Biochemist: The surface this nanobody covers is mostly loops, with short stretches of strand and helix. It belongs to a KTSC domain-containing protein from Methanomicrobiales.

The target sequence is MNMVWDRHVSNGIRELGYDVETHTLAVVFPGKKTVLHAPVPYELYASLFHSYNPERVYRETIKDKIPVVTAR

The starting nanobody is EVQLVESGGGLVQPGRSLTLSCAASGFTVSDYWMGWYRQAPGKQRELVAAIYLDVETYADSVKGRFTISRDNAKNSIYLQMNSLRPEDTALYYCARIDVGKYKYTPDVWGQGTQVTVSS

Structure prediction before any mutation:
Amino acid sequence: MNMVWDRHVSNGIRELGYDVETHTLAVVFPGKKTVLHAPVPYELYASLFHSYNPERVYRETIKDKIPVVTAR
Amino acid sequence: EVQLVESGGGLVQPGRSLTLSCAASGFTVSDYWMGWYRQAPGKQRELVAAIYLDVETYADSVKGRFTISRDNAKNSIYLQMNSLRPEDTALYYCARIDVGKYKYTPDVWGQGTQVTVSS
């Protein structure tokens, strides 16, 4: 898994990571909680990255809609 | 011809386990996102688990109870379902998932196998 990380400081989200090979999105919240989702299409990741309100886009389009990657 | 064939469904009591199997032909399962969907009466079909490369992903409702796996030698995927509940009652489908630029879309479906969890 090869994440490309972007530090995106806004209300509710600290960092975003994305792996184009596995379509895996990492979302880092305040307090260093990280949630991984897959499969996340690239343009959905891009919409989150370019949003003025990333937390709202996450809540509306990813949270509870795209499955979470489970630690092995 | 591309095909997916599910098996292993049945009627079981709450708290019991089942293993679903899905045999693929006409393509190599390890080259694609593969997943299990389910559809309960009156509800939309939902993705419950998927696998690609070293990534396994699960819906919150089944996390910790269900495990997806892949056997490349048998060109098959499996769903181990533990601690079954009445709300897991559904028709379970194996699917090959195409992850496009904008959305992921199942492009091959099996016929489904029924799982009924009842006293």

How do the two meet?

Structural biologist: Every structure and outcome here reflects a computer model's reading of the interface, with nothing measured at the bench. Numbering runs sequentially along each chain, without an antibody scheme.

The binder's CDR2 lies alongside target residues P67 to T70, pairing backbone to backbone. W33 in CDR1 sits against target H23, A38 and P39, while CDR3 reaches over target P39 toward E43.

Biochemist: What happens with W33F+Y104F?

Structural biologist: W33 hydrogen-bonds to target H23, and both it and Y104 in CDR3 rest on target P39. This candidate comes out far behind the starting design, our baseline, in the prediction. No reliable pose emerges. Phenylalanine lacks tryptophan's ring NH, so losing that bond may matter, but the two mutations cannot be separated.

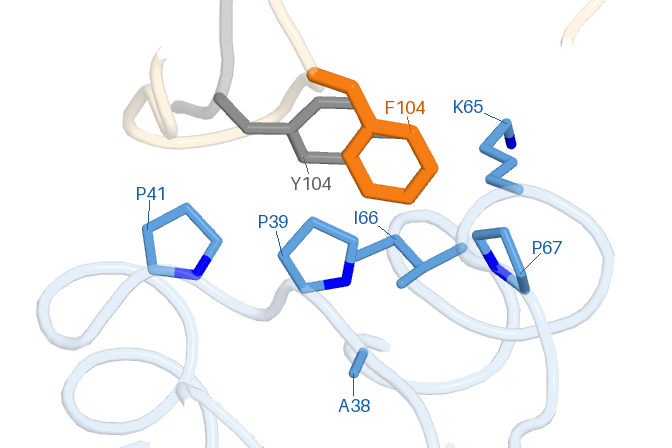
Y104F near target P39, P41 and I66, with the old side chain gray, the new one orange and target residues blue. Here and below, any dashes link polar atoms that lie close in one sampled model; the text counts only contacts that most of the models share.

Biochemist: And T57F+K101V?

Structural biologist: T57 in CDR2 hydrogen-bonds to the backbone of target A38, P67 and V68, while K101 in CDR3 makes a backbone bond with target E43. The prediction puts the pair far behind. F57 touches target P67 and V101 touches target E43, but those bonds vanish, as do the ones from W33 to target H23 and Y58 to target V68. The ring may wedge CDR2 away, though either mutation could contribute.

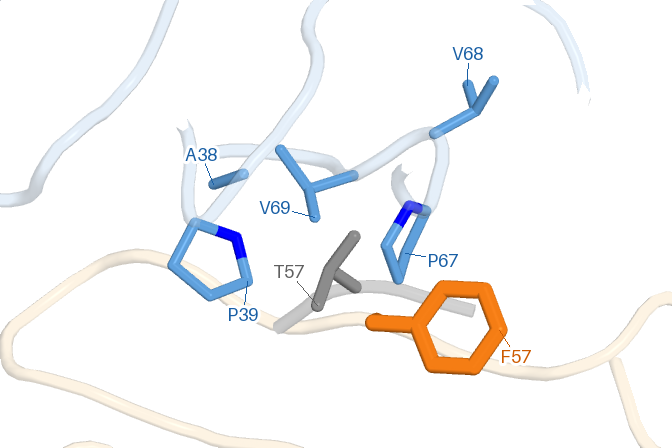
T57F beside target A38, P67, V68 and V69.

Biochemist: What about V55L+G100D?

Structural biologist: V55 in CDR2 nestles against target T22 and V69, and G100 in CDR3 grazes target P41 and Y42. This one comes out far behind, and the model cannot place the binder with confidence. Either a longer side chain at 55 or the loss of a flexible glycine could be responsible.

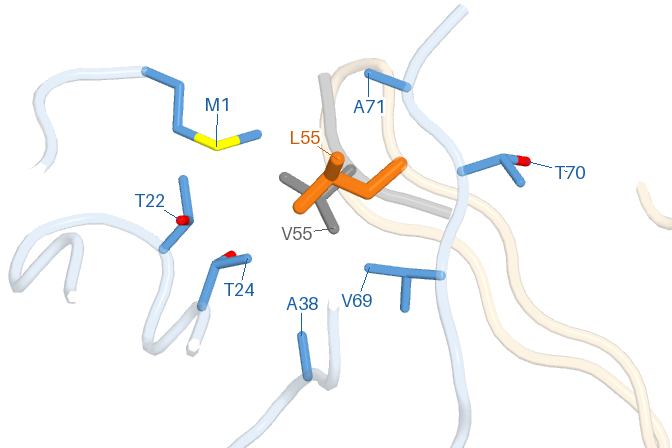
V55L among target T22, T24, A38 and V69.

Biochemist: How does V55E fare alone?

Structural biologist: It replaces the valine touching target T22 and V69 with an acid, and lands far behind in the prediction. There is no dependable pose to inspect, but partly burying a charge where a compact hydrophobic group sat is probably costly.

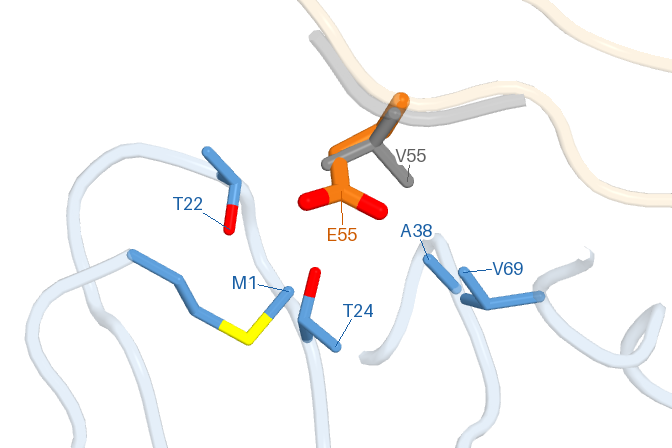
V55E with target T22, T24 and V69.

Biochemist: What does G100F do?

Structural biologist: The glycine only skims target P41 and Y42, yet the candidate comes out far behind, with no convincing complex. Lost contacts hardly explain that. Glycine allows backbone angles that other residues resist, and CDR3 may need them here.

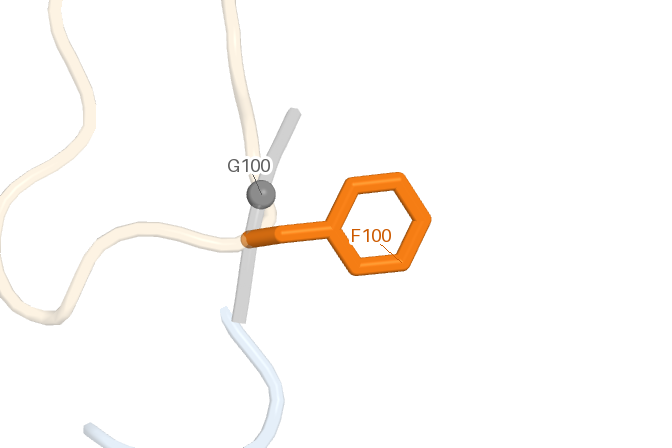
G100F, with no target residue close enough to be drawn.

Biochemist: And V55H?

Structural biologist: This puts a polar ring where valine meets target T22 and V69. In the prediction it falls far behind, and its placement is uncertain. Together with glutamate and the paired leucine mutation, it suggests a spot sized for a small nonpolar side chain.

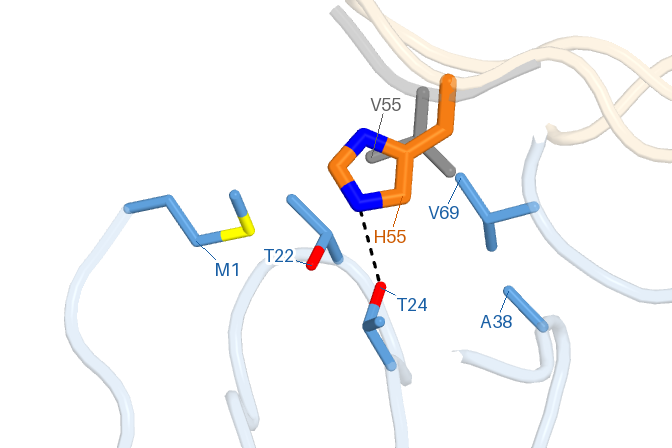
V55H near target T22, A38 and V69.

Biochemist: What comes of T57G+K103Y?

Structural biologist: T57 has its bonds to the target backbone around A38 and P67, while K103 in CDR3 just brushes target P41. The pair comes out ahead in the prediction and becomes the baseline.

Neither new residue makes much contact, and Y58 loses its backbone bond to target V68. However, D54 gains one to target R72, W33 bonds to the backbone of target T22, and Y52 settles against that threonine. Glycine may let CDR2 reseat itself, although this comparison credits neither mutation alone.

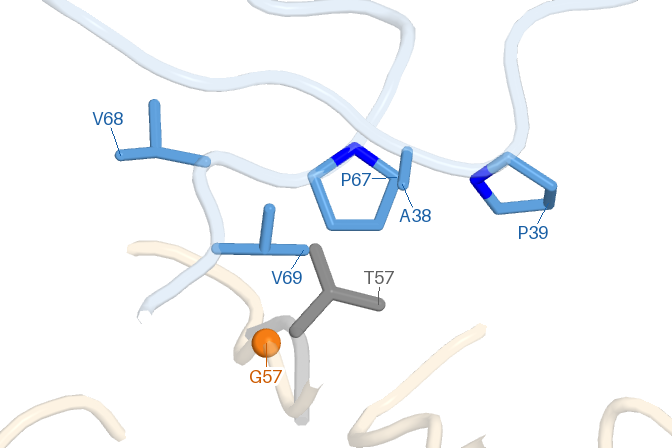
T57G alongside target P67, V68 and V69.

Biochemist: From that baseline, what about G100M?

Structural biologist: G100 still makes only glancing contact with target P41. Methionine comes out far behind. It finds no steady partner, and neighboring K101 loses its hold on target E43, even though Y102 gains a hydrogen bond to target S47. A flexible side chain thus fares like the aromatic one, which again points to loop shape.

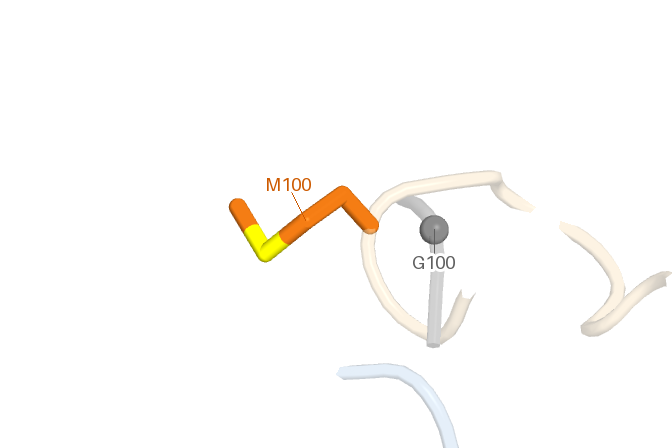
G100M, without any target residue near enough to show.

Biochemist: How about Y102P?

Structural biologist: Y102 in CDR3 leans on target E43. The prediction leaves proline far behind, without a trustworthy pose. Proline removes the aromatic ring and the backbone NH while restricting the chain, and any of these might unsettle the loop.

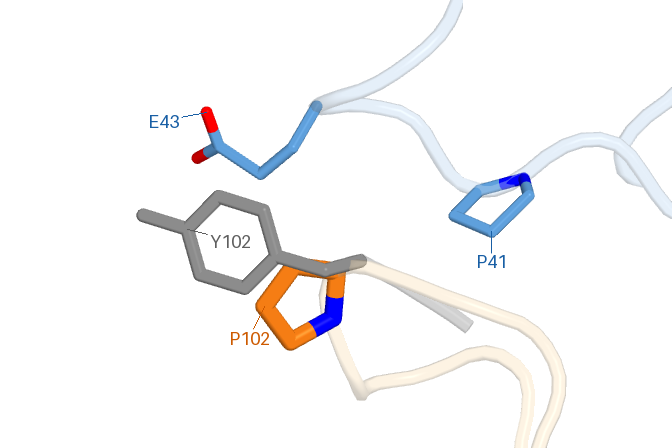
Y102P next to target P41 and E43.

Biochemist: And Y52A+D54K, both in CDR2?

Structural biologist: Y52 touches target T22, and D54 lies against target R72 with a backbone bond to it. This candidate comes out far behind. A52 has no lasting contact and K101 stops packing against target E43, while K54 keeps both interactions with target R72. Placing a positive charge beside arginine could hurt, as could removing the ring.

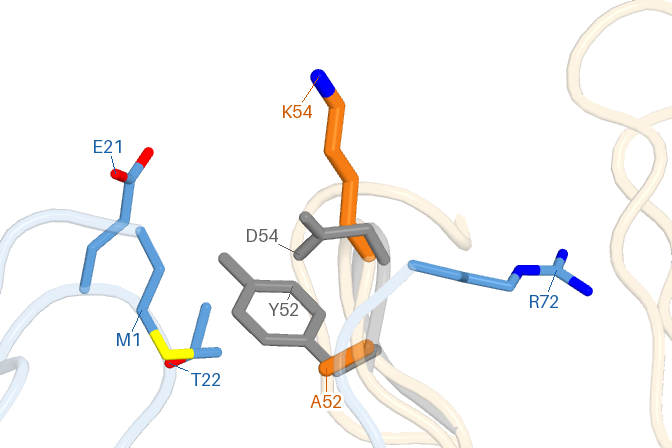
Y52A+D54K with target E21, T22 and R72.

Biochemist: What happens with Y102F?

Structural biologist: The tyrosine resting on target E43 loses only its hydroxyl. The candidate comes out about level in the prediction, so the baseline keeps tyrosine. F102 makes the same contact, suggesting that the ring is enough in this setting.

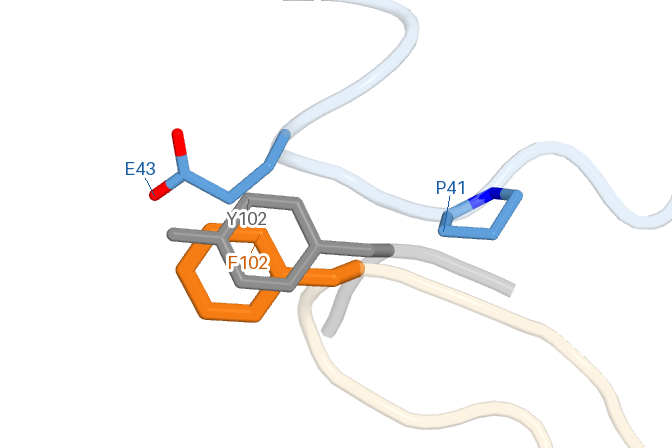
Y102F beside target P41 and E43.

Biochemist: What about Y104P?

Structural biologist: Y104 sits on target P39. Proline comes out ahead in the prediction and is carried forward. It keeps that contact and adds target P41 and I66, although K101 loses its backbone bond to target E43 and D54 stops packing against target R72. The compact ring probably suits this nonpolar patch and may steady CDR3. Compared with position 102, it shows how much proline's effect depends on location.

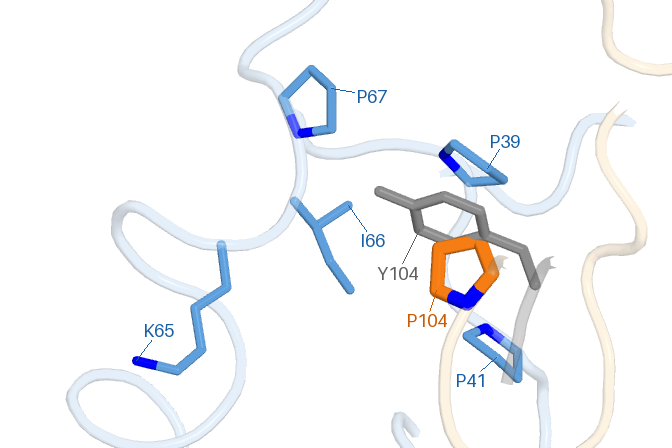
Y104P among target P39, P41 and I66.

Biochemist: And K101G?

Structural biologist: In this baseline the lysine still lies against target E43. The prediction places glycine ahead, and it joins the baseline. G101 scarcely reaches the target, but elsewhere Y58 regains its backbone bond to target V68, W33 packs against target H23, and framework K63 meets target T70. Meanwhile W33, Y52 and L53 give up contacts with target T22. A more pliable CDR3 may let the whole binder settle differently.

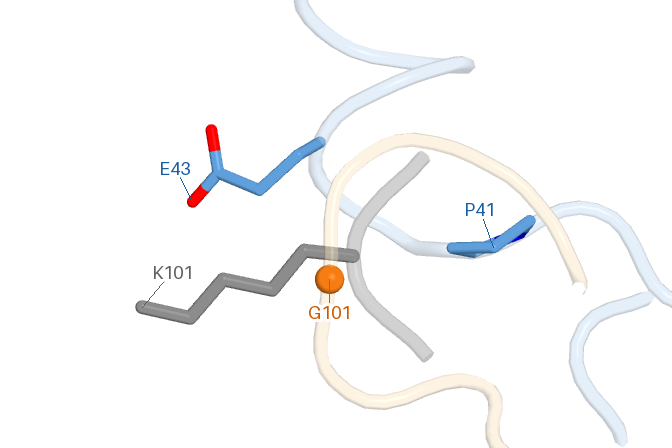
K101G near target P41 and E43.

Biochemist: How does G57L fare?

Structural biologist: G57 lightly touches target P67, V68 and V69. Leucine comes out far behind in the prediction. It packs against target A38 and P67, but its neighbors E56 and Y58 lose their backbone bonds to target T70 and V68. Bulk here seems to pry the paired backbones apart, which also fits the earlier candidate containing F57.

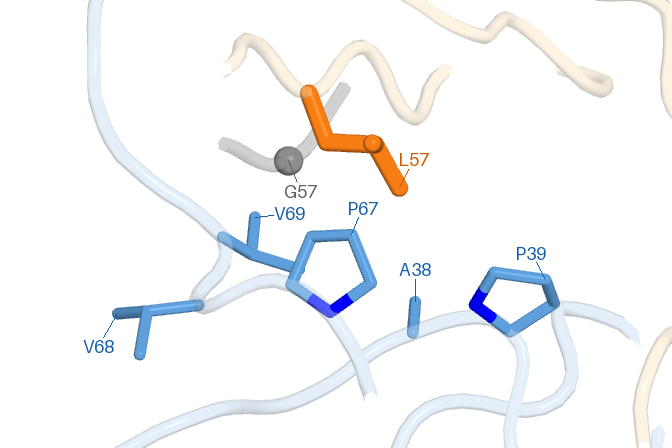
G57L with target A38, P67, V68 and V69.

Biochemist: What does Y52F do?

Structural biologist: By now Y52 only skirts target E21, T22 and H23. The candidate comes out roughly even, leaving the baseline unchanged. F52 remains at the margin, and L53 loses its packing against target E21. The hydroxyl appears to contribute little.

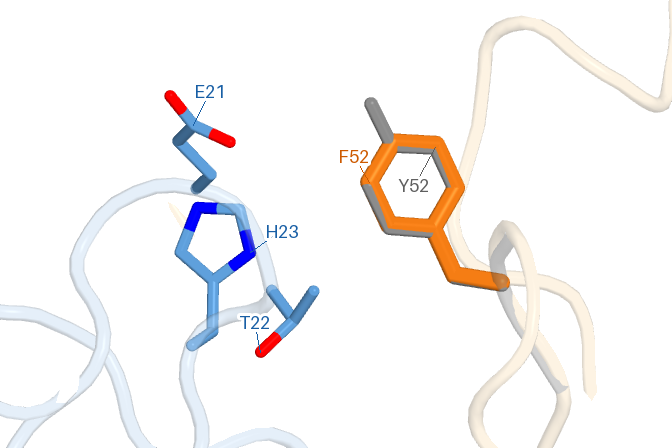
Y52F beside target E21, T22 and H23.

Biochemist: And Y103K, restoring the starting residue?

Structural biologist: In the current baseline, Y103 lies against target L44, T61 and I66 and hydrogen-bonds to the backbone of that threonine. Lysine comes out about level in the prediction, and tyrosine stays. K103 merely grazes target P41, while P104 picks up contact with target P39. The contacts don't explain why so much can be lost without cost. This hints that T57G mattered more in the earlier pair, though the surrounding loop has since changed.

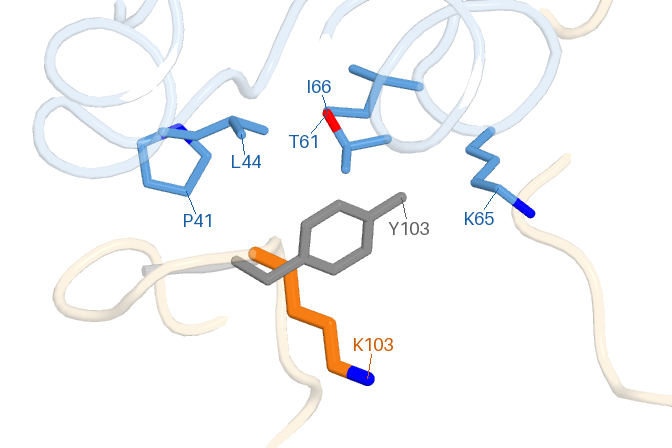
Y103K among target P41, L44, T61 and I66.

Biochemist: What about L53Q?

Structural biologist: L53 in CDR2 rests against target E21. The prediction has glutamine neither ahead nor behind, so leucine remains. Q53 only brushes target E21 and T22, while Y52 closes in on the latter. This position probably has enough exposure to solvent to accept a polar group.

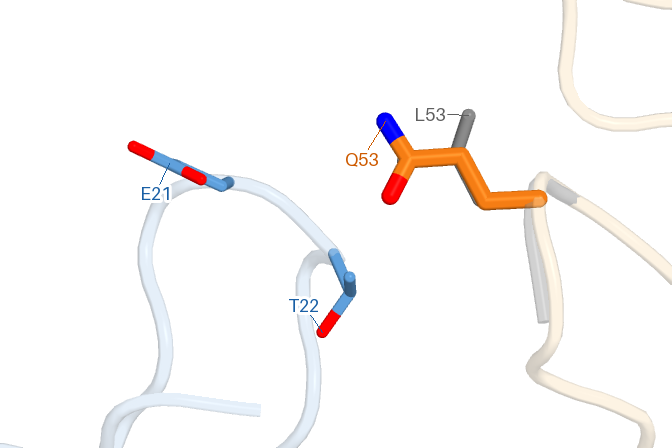
L53Q next to target E21 and T22.

Biochemist: And Y103F?

Structural biologist: Y103 touches target L44, T61 and I66, with its hydrogen bond to the target backbone. Phenylalanine comes out on a par with the baseline and is not adopted. Of those interactions it retains only the packing on target T61, and P104 again meets target P39. As with lysine, the tyrosine's contacts look dispensable.

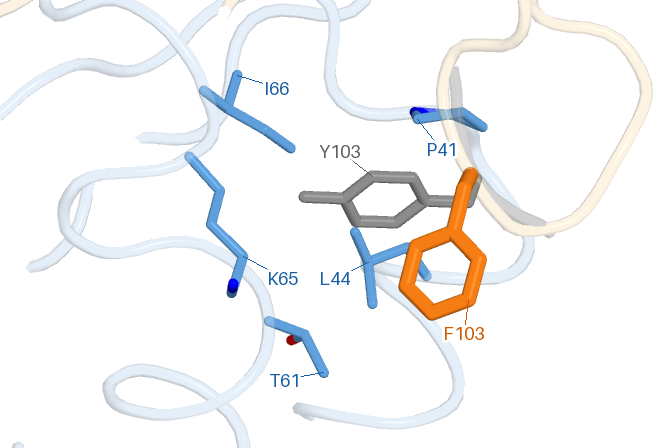
Y103F near target L44, T61 and I66.

Biochemist: Which design stands best overall?

Structural biologist: The one carrying T57G+K101G+K103Y+Y104P. It comes out far ahead of the start in the prediction, with a confidently modelled interface.

Its sequence is EVQLVESGGGLVQPGRSLTLSCAASGFTVSDYWMGWYRQAPGKQRELVAAIYLDVEGYADSVKGRFTISRDNAKNSIYLQMNSLRPEDTALYYCARIDVGGYYPTPDVWGQGTQVTVSS

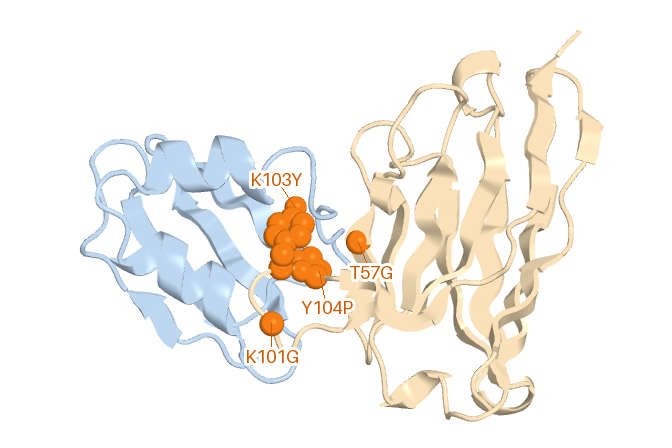
The whole final complex, with the target pale blue, the binder pale orange and side chains that differ from the start as orange spheres.

Biochemist: So what does this target want from a binder?

Structural biologist: The predictions favor a CDR2 lying close enough for E56 and Y58 to pair with the backbone of target T70 and V68. That goes with a compact valine at 55 and glycine at 57. W33 bridges target H23, A38 and P39 and looks worth keeping, though no candidate changes it alone.

In CDR3, they favor glycine at 100 and 101, an aromatic ring at 102 against the target helix around E43, and proline at 104 against target P41 and I66. Binder positions 53 and 103 tolerate the alternatives tried, and 52 accepts either tyrosine or phenylalanine.

They disfavor bulk at 57, larger or charged residues at 55, side chains at 100, proline at 102, and Y52A combined with D54K. Across this surface, letting the binder's backbone sit well appears to count for more than adding side-chain contacts.